# Minibinder variants against flagellar FliJ

The target is the flagellar protein FliJ from Betaproteobacteria.

Target sequence: MVSQSKNVLKMLDEIATKEVELATEALASAMKVADDAQKKHDMLIEYRLGYLDNLNKSLAIGMNAEAYQNFQNFFKKLDQAIAGQQDVVATAKRQVSVHRELWQESQRKKRSYDVLITRSDKRELKVEQKKDQKMTDEYATRISRTKR

Starting minibinder: MTPEDLRKFLEENAEEIERLAEAAERGELSAEEFNEQILYKFAKAALKMGDLPPELREFAEKFVEEKKR

Co-folded model of the target and the binder:
């Protein structure tokens, strides 16, 4: 029979497998959040470049004080948005790192149970091999005794 | 909105802005009218990006409401 210890190991292995699955989903979700945050940051940067190019055109054409103030106010708010998005990206990347570490820990735990189960299987195979050899030896002895 | 979609939208704006700049250079459009068009087009682009911080969205909405096509 599989020992009570091996049944516990198999139960722990099943739990560890579930933990790996959950950690994998959490890591994938964190990575998507970081990717989306980065894409938004990149879009704001591209927008800022276009804004500056067109501000230069307005300066060349001519700009009264009110127009200049409006361009500067919009530019200031845009830079504030970019700075805020940089913080969002940084936070999201830190979460990826946290979930990567949790995922790695879940993998190490699962692997440790795989190793212990493998060792238990090898011991059972050795015991079964000795049992088979003993039965073969007993059969040969019986046949030898009956020929008489 | 994807970055490719934004890029195409900004390129379309740039083409329109070049036409307006040429008209302003010929005197067919005042500098004030040109500047208002630039702010309007950038406000529209900002709103089209979506998911904007409230301060930037509110500022952009102001120019879209004032300029209405």
């Amino acid at each position: 029979m599989v020992s009570q210890s091996k049944n516990v190991l198999k139960m722990l292995d099943e739990i560890a497998t579930k933990e790996v699955e959950l950690a994998t989903e959490a890591l994938a979700s964190a990575m998507k959040v970081a990717d989306d945050a980065q894409k938004k940051h990149d879009m704001l940067i591209e927008y800022r470049l276009g804004y500056l190019d067109n501000l230069n055109k307005s300066l060349a054409i001519g700009m009264n004080a009110e127009a200049y103030q409006n361009f500067q106010n919009f530019f200031k708010k845009l830079d504030q948005a970019i700075a805020g998005q940089q913080d969002v990206v940084a936070t999201a990347k830190r979460q990826v790192s946290v979930h990567r570490e949790l995922w790695q820990e879940s993998q190490r735990k699962k692997r440790s149970y795989d190793v212990l189960i493998t060792r238990s299987d090898k011991r059972e195979l050795k015991v079964e091999q000795k049992k088979d050899q003993k039965m073969t030896d007993e059969y040969a002895t019986r046949i030898s005794r009956t020929k008489r | 909105m994807t970055p490719e979609d934004l890029r195409k939208f900004l390129e379309e704006n740039a083409e329109e802005i070049e036409r307006l700049a040429e008209a302003a250079e010929r005197g067919e459009l005042s500098a004030e009218e040109f500047n208002e068009q630039i702010l309007y087009k950038f406000a529209k682009a900002a709103l089209k990006m979506g998911d904007l911080p409230p301060e930037l969205r509110e500022f952009a909405e102001k120019f879209v409401e004032e300029k209405k096509r």

All structures and effects described here are model predictions, untested by experiment.

## Glutamate in place of Ala31, alanine in place of Phe42

In the starting binder, Ala31 grazes the target's Ile61 and Gly62. Phe42 lies against the target's Tyr47, Gly50, Tyr51 and Asn54, and its backbone hydrogen-bonds to Tyr47. Once both replacements are made, the predicted interaction is severely undermined, and no reliable complex emerges. Losing the ring may leave a gap, but the added charge could also be responsible.

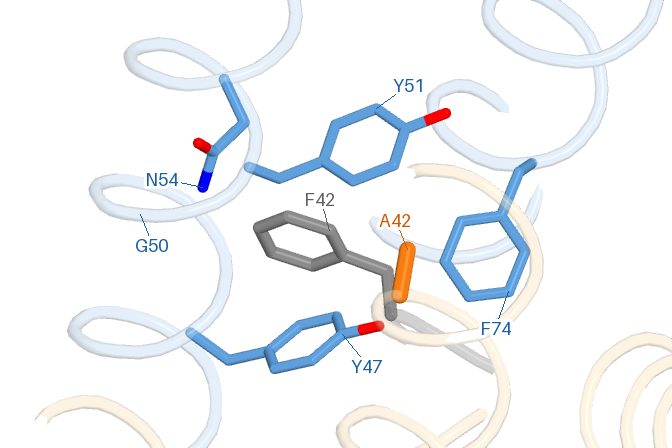
Alanine in place of Phe42, overlaid on the starting pose near the target's Tyr47, Tyr51 and Asn54, with the old side chain gray, the new one orange and target residues blue. These views use one predicted model apiece and draw its polar contacts as dashes; the text counts only contacts that most of the models share.

## Aspartate in place of Phe42

This variant changes only the ring beside the target's Tyr47, Tyr51 and Asn54. Swapped into the starting design, aspartate greatly boosts predicted binding, and the variant becomes the current lead. Asp42 keeps the backbone bond to Tyr47 and the contact with Tyr51, and now hydrogen-bonds to Asn54. The binder's Ile38 takes over from Ile17 against Asn54, and its Ala60 reaches the target's Phe74. The asparagine's amide probably favors a polar partner over a ring.

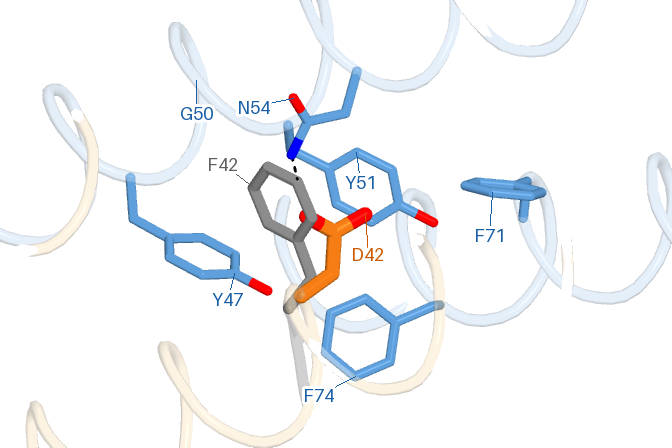
Aspartate in place of Phe42, with the target's Tyr47, Tyr51 and Asn54.

## Leucine in place of Glu18

The binder's Glu18 forms a salt bridge with the target's Lys57. With leucine here, predicted binding is badly impaired, and the model cannot place the binder with confidence. Leucine offers no charge to the lysine, which suggests that the bridge helps anchor the first helix.

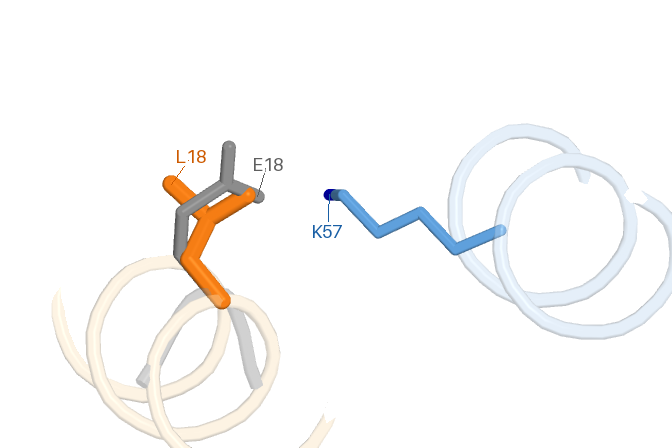
Leucine in place of Glu18, with the target's Lys57.

## Leucine in place of Pro3, phenylalanine in place of Asp42

The binder's Pro3 rests on the target's Met43, and its Asp42 hydrogen-bonds to the target's Asn54. The binder with both replacements is a weaker predicted hit than the current lead. Leu3 spreads across the target's Asp42, Met43 and Glu46, while Phe42 resumes its original packing without the bond to Asn54. The ring is the likely liability, given the earlier comparison at position 42 alone.

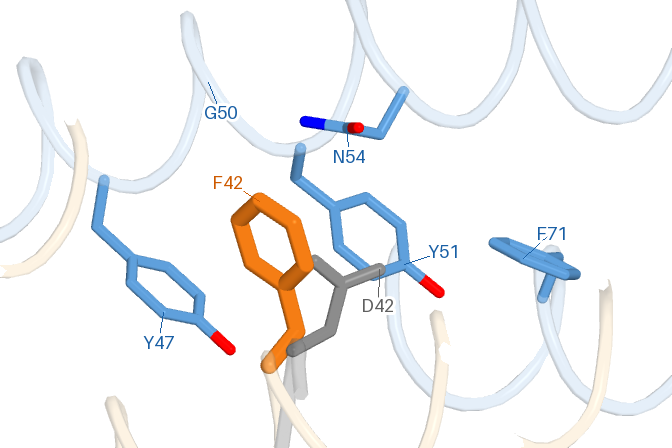
Phenylalanine in place of Asp42, with the target's Tyr47, Gly50, Tyr51 and Asn54.

## Glutamate in place of Asp5, phenylalanine in place of Asp42

The binder's Asp5 has no lasting contact with the target, whereas its Asp42 engages the target's Tyr47, Tyr51 and Asn54. Predicted binding by this variant trails that of the current lead. Glu5 also stays clear of the target, so the likelier cause is again Phe42, which cannot hydrogen-bond through its side chain.

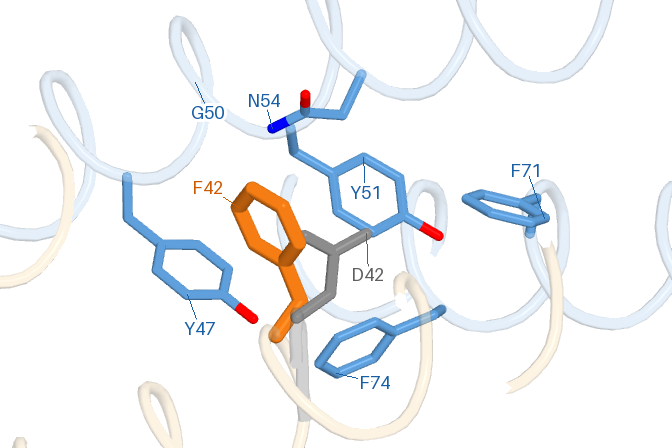
Phenylalanine in place of Asp42, beside the target's Tyr47, Tyr51 and Asn54.

## Tyrosine in place of Ala31

The binder's Ala31 only brushes the target's Ile61 and Gly62. Once tyrosine is introduced, the predicted interaction remains about as strong as in the current lead. The ring settles against the target's Ile61, Gly62 and Met63. This edge of the site apparently has room for bulk but does not reward it.

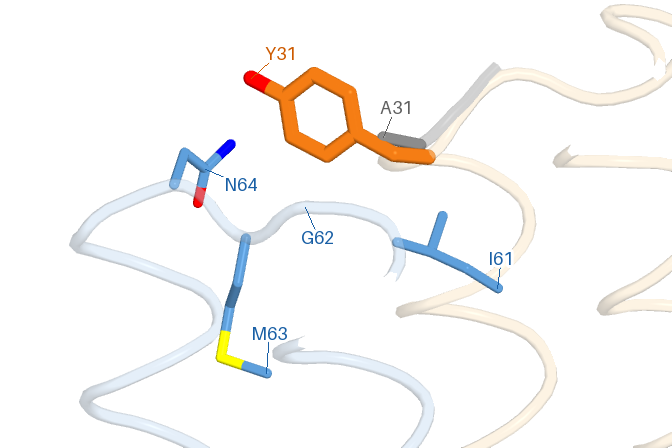
Tyrosine in place of Ala31, with the target's Ile61, Gly62 and Met63.

## Aspartate in place of Glu25

In the current lead, Glu25 leans on the target's Ile61. Swapping in aspartate does not appreciably alter predicted binding. The shorter side chain keeps its charge but hardly reaches Ile61, so that contact seems to contribute little.

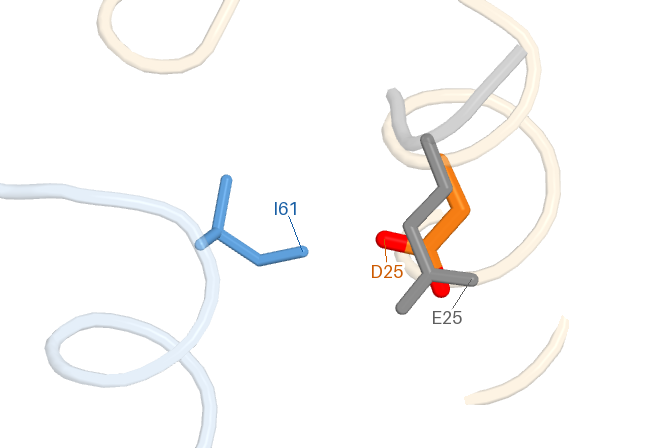
Aspartate in place of Glu25, with the target's Ile61.

## Serine in place of Asn35

The binder's Asn35 hydrogen-bonds to the target's Ser58 and Gly62 backbone, and touches Ala67. With serine, predicted binding is preserved. Ser35 makes only glancing contacts, while the binder's Ala31 sits more firmly on Gly62. The lost hydrogen bonds appear dispensable, perhaps because water can satisfy the same groups.

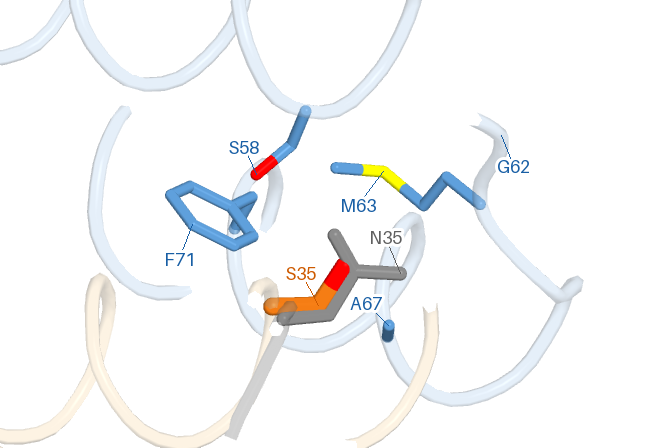
Serine in place of Asn35, with the target's Ser58, Gly62 and Ala67.

## Threonine in place of Leu10, asparagine in place of Phe34

The binder's Leu10 contacts the target's Glu46 and Tyr47, and Phe34 covers the target's Lys57, Ser58 and Ile61. This variant is a far weaker predicted hit than the current lead, with no dependable docking arrangement. Both replacements trade nonpolar surface for smaller polar groups, so either could loosen the interface or the binder's own fold.

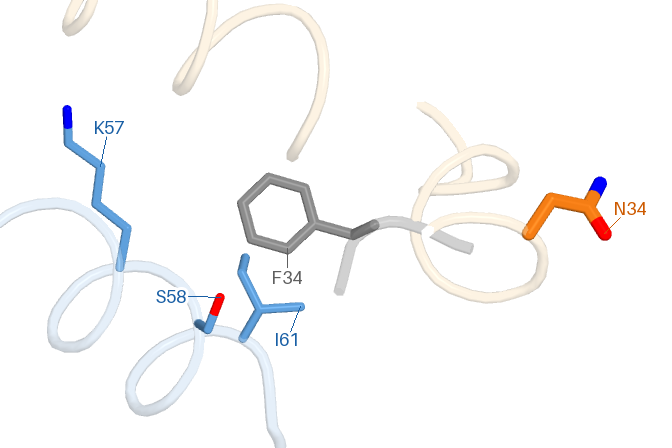
Asparagine in place of Phe34, overlaid on the current lead's pose near the target's Lys57, Ser58 and Ile61.

## Valine in place of Asp42

The binder's Asp42 touches the target's Tyr51 and hydrogen-bonds to Tyr47 and Asn54. Predicted binding by the valine variant falls far behind that of the current lead, and no convincing complex forms. Valine's side chain cannot hydrogen-bond, but neither can phenylalanine's, which still allows docking. Valine's short, beta-branched shape may add a penalty within this helix.

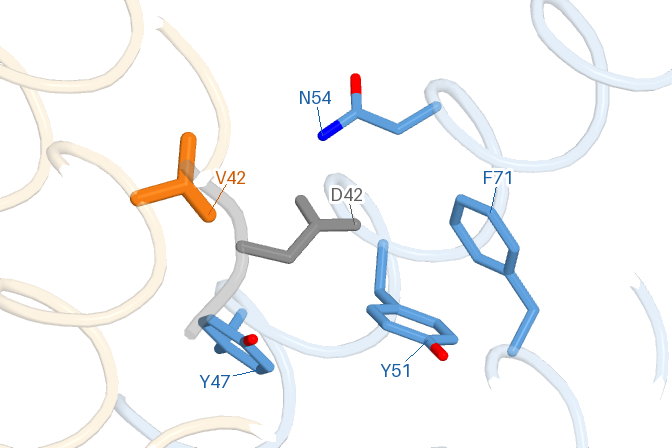
Valine in place of Asp42, overlaid on the current lead's pose near the target's Tyr47, Tyr51 and Asn54.

## Methionine in place of Phe34 and of Ala60

The binder's Phe34 lies over the target's Lys57, Ser58 and Ile61, and Ala60 meets the target's Phe74. Once both become methionine, the predicted interaction is sharply undermined and the binder's placement is uncertain. A flexible chain may substitute poorly for the flat ring, or Met60 may crowd a tight space. This variant cannot distinguish the two.

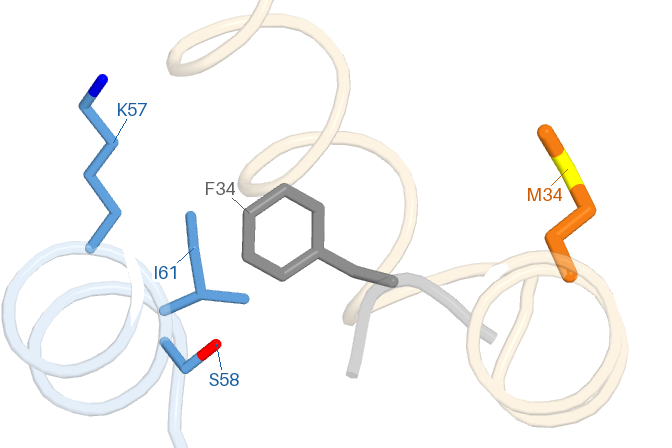
Methionine in place of Phe34, overlaid on the current lead's pose near the target's Lys57, Ser58 and Ile61.

## Valine in place of Pro3, tyrosine in place of Leu39

The binder's Pro3 touches the target's Met43, and Leu39 sits against the target's Asn70 and Phe71. Swapped into the current lead, the pair leaves predicted binding essentially unchanged. Val3 contacts the target's Asp42 and Met43, while Tyr39 retains only Asn70. The binder's Ala60 and Phe63 also lose their target contacts. These losses are either minor or offset by the valine.

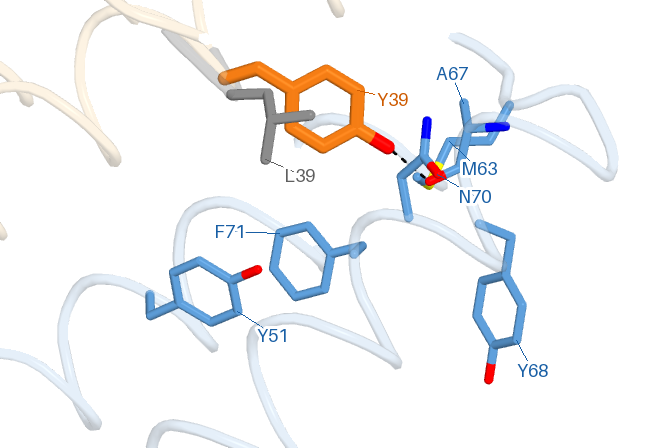
Tyrosine in place of Leu39, with the target's Tyr51, Asn70 and Phe71.

## Leucine in place of Ala31, tyrosine in place of Phe59

The binder's Ala31 skims the target's Ile61 and Gly62, and Phe59 rests on the target's Asn73, Phe74 and Lys77. Under these replacements, predicted binding holds steady. Leu31 makes fuller contact with Ile61 and Gly62, and Tyr59 keeps the old ring's partners. Nearby contacts shuffle, and the binder's Asn35 loses its bond to the target's Ser58. Both replaced positions seem permissive.

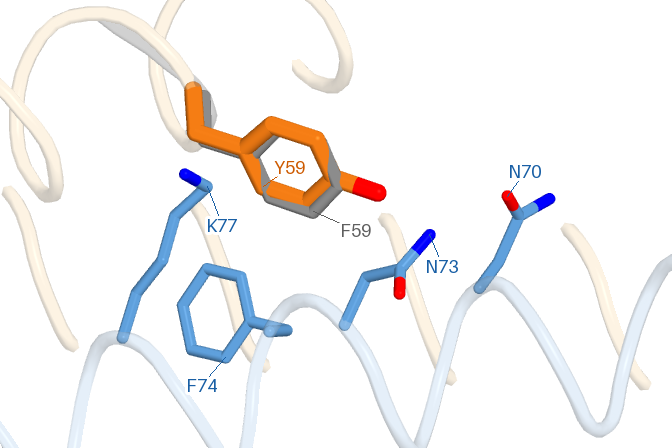
Tyrosine in place of Phe59, with the target's Asn73, Phe74 and Lys77.

## Leucine in place of Asp42

The binder's Asp42 offers a carboxylate to the target's Asn54 while touching Tyr51. The binder with leucine is a weaker predicted hit than the current lead. Leu42 keeps the backbone bond to the target's Tyr47 and nestles against Tyr47, Tyr51 and Asn54, but the hydrogen bond to Asn54 is gone. Since leucine resembles aspartate in shape, polarity is probably what matters.

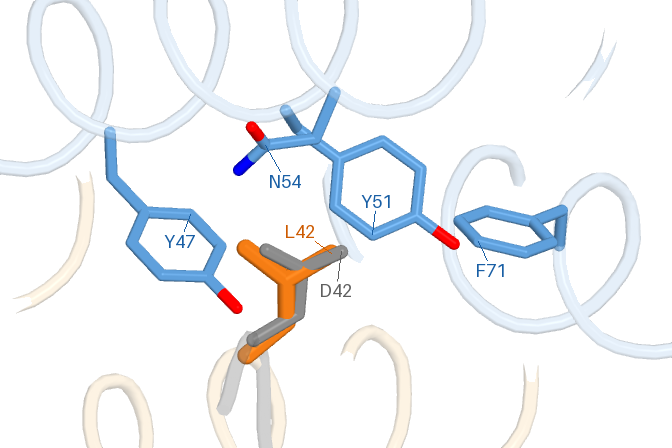
Leucine in place of Asp42, with the target's Tyr47, Tyr51 and Asn54.

## Valine in place of Arg7, alanine in place of Glu25

The binder's Arg7 forms a salt bridge with the target's Glu46, and Glu25 touches the target's Ile61. Predicted binding by this variant lags far behind that of the current lead, without a trustworthy bound structure. The lost bridge is a plausible cause, since the Ile61 contact seemed expendable with Asp25. However, aspartate retains a charge that alanine lacks, so position 25 may share the blame.

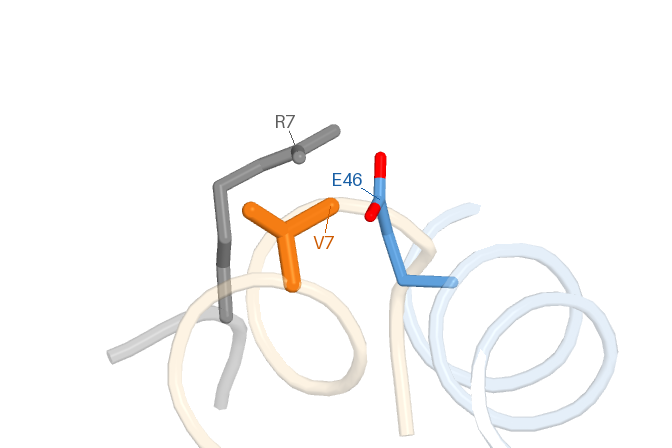
Valine in place of Arg7, overlaid on the current lead's pose near the target's Glu46.

## Tyrosine in place of Glu25, serine in place of Asp51

The binder's Glu25 borders the target's Ile61. Its loop residue Asp51 holds the target's Lys40 through a salt bridge and a backbone hydrogen bond. Once both are replaced, the predicted interaction is heavily undermined, and the model finds no secure placement. Serine cannot supply the charge pairing with Lys40, though bulk or lost charge at position 25 could also contribute.

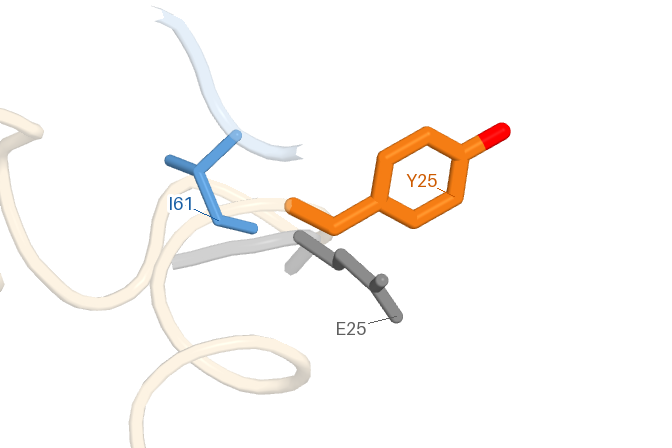
Tyrosine in place of Glu25, overlaid on the current lead's pose near the target's Ile61.

## Arginine in place of Pro3, isoleucine in place of Met49

The binder's Pro3 contacts the target's Met43, and Met49 lies on the target's Met43, Leu44 and Tyr47. Swapped into the current lead, these replacements boost predicted binding, and both are carried forward. Arg3 keeps the Met43 contact and adds salt bridges to the target's Asp42 and Glu46, while Ile49 covers the same residues as methionine. Charge pairing is an attractive explanation, but isoleucine may fit better too, and neither is tested alone.

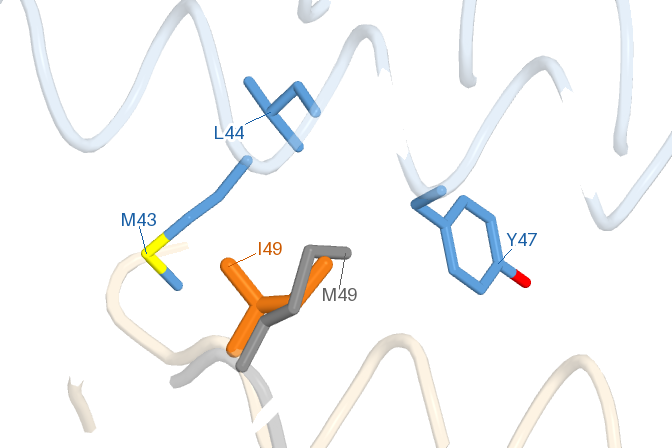
Isoleucine in place of Met49, with the target's Met43, Leu44 and Tyr47.

## Serine in place of Phe59

The binder's Phe59 spans the target's Asn73, Phe74 and Lys77. With serine, predicted binding is preserved at about the level of the current lead, which keeps its phenylalanine. Ser59 touches only Phe74, which the binder's Phe63 now reaches as well. That neighboring ring may compensate for the missing one.

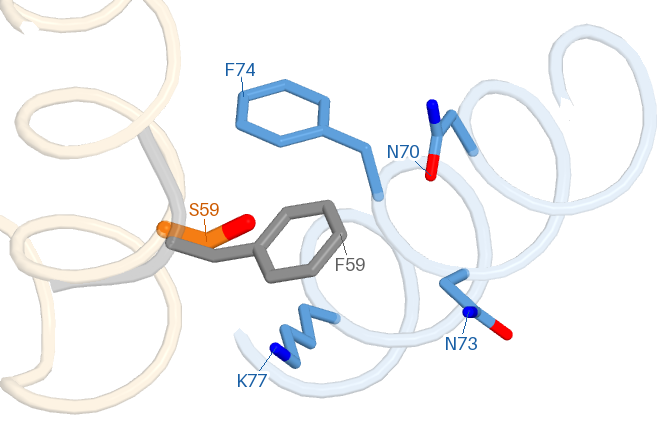
Serine in place of Phe59, with the target's Asn73, Phe74 and Lys77.

## The resulting design

The best design carries arginine in place of Pro3, aspartate in place of Phe42 and isoleucine in place of Met49. Its interface is confidently modelled, and its predicted binding far surpasses that of the start.

Final sequence: MTREDLRKFLEENAEEIERLAEAAERGELSAEEFNEQILYKDAKAALKIGDLPPELREFAEKFVEEKKR

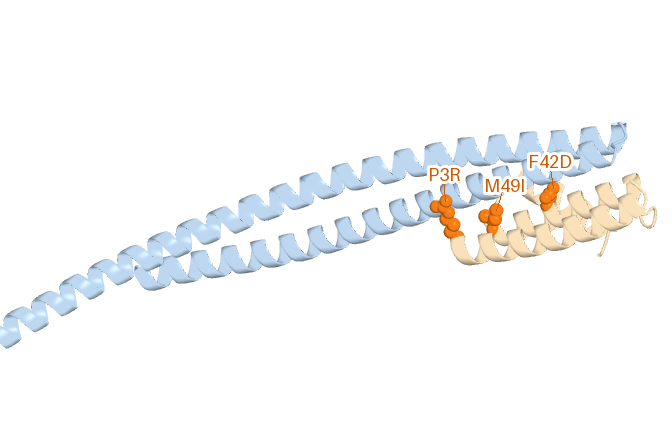
The whole final complex, with the target pale blue, the binder pale orange and the side chains that differ from the start as orange spheres.

## What FliJ wants from a binder

The predictions favor aspartate at binder position 42, hydrogen-bonded to the target's Asn54, and Glu18 paired with the target's Lys57. They disfavor phenylalanine, leucine and especially valine at position 42, and leucine at position 18.

Evidence from paired replacements is less direct. It favors arginines at binder positions 3 and 7 facing the target's acidic Asp42 and Glu46, and Asp51 near the target's Lys40. It also supports nonpolar packing by the binder's Leu10 and Ile49 around the target's Tyr47, by Phe34 against the target's Ile61, and by a small Ala60 at the target's Phe74. Removing these charges or polarizing that packing looks risky, as does dropping the acid at position 25.

Binder positions 31, 35, 39 and 59 tolerate the replacements they receive in otherwise well-docked variants, with no predicted gain. Overall, the predictions favor matching FliJ's polar and charged groups over adding hydrophobic bulk.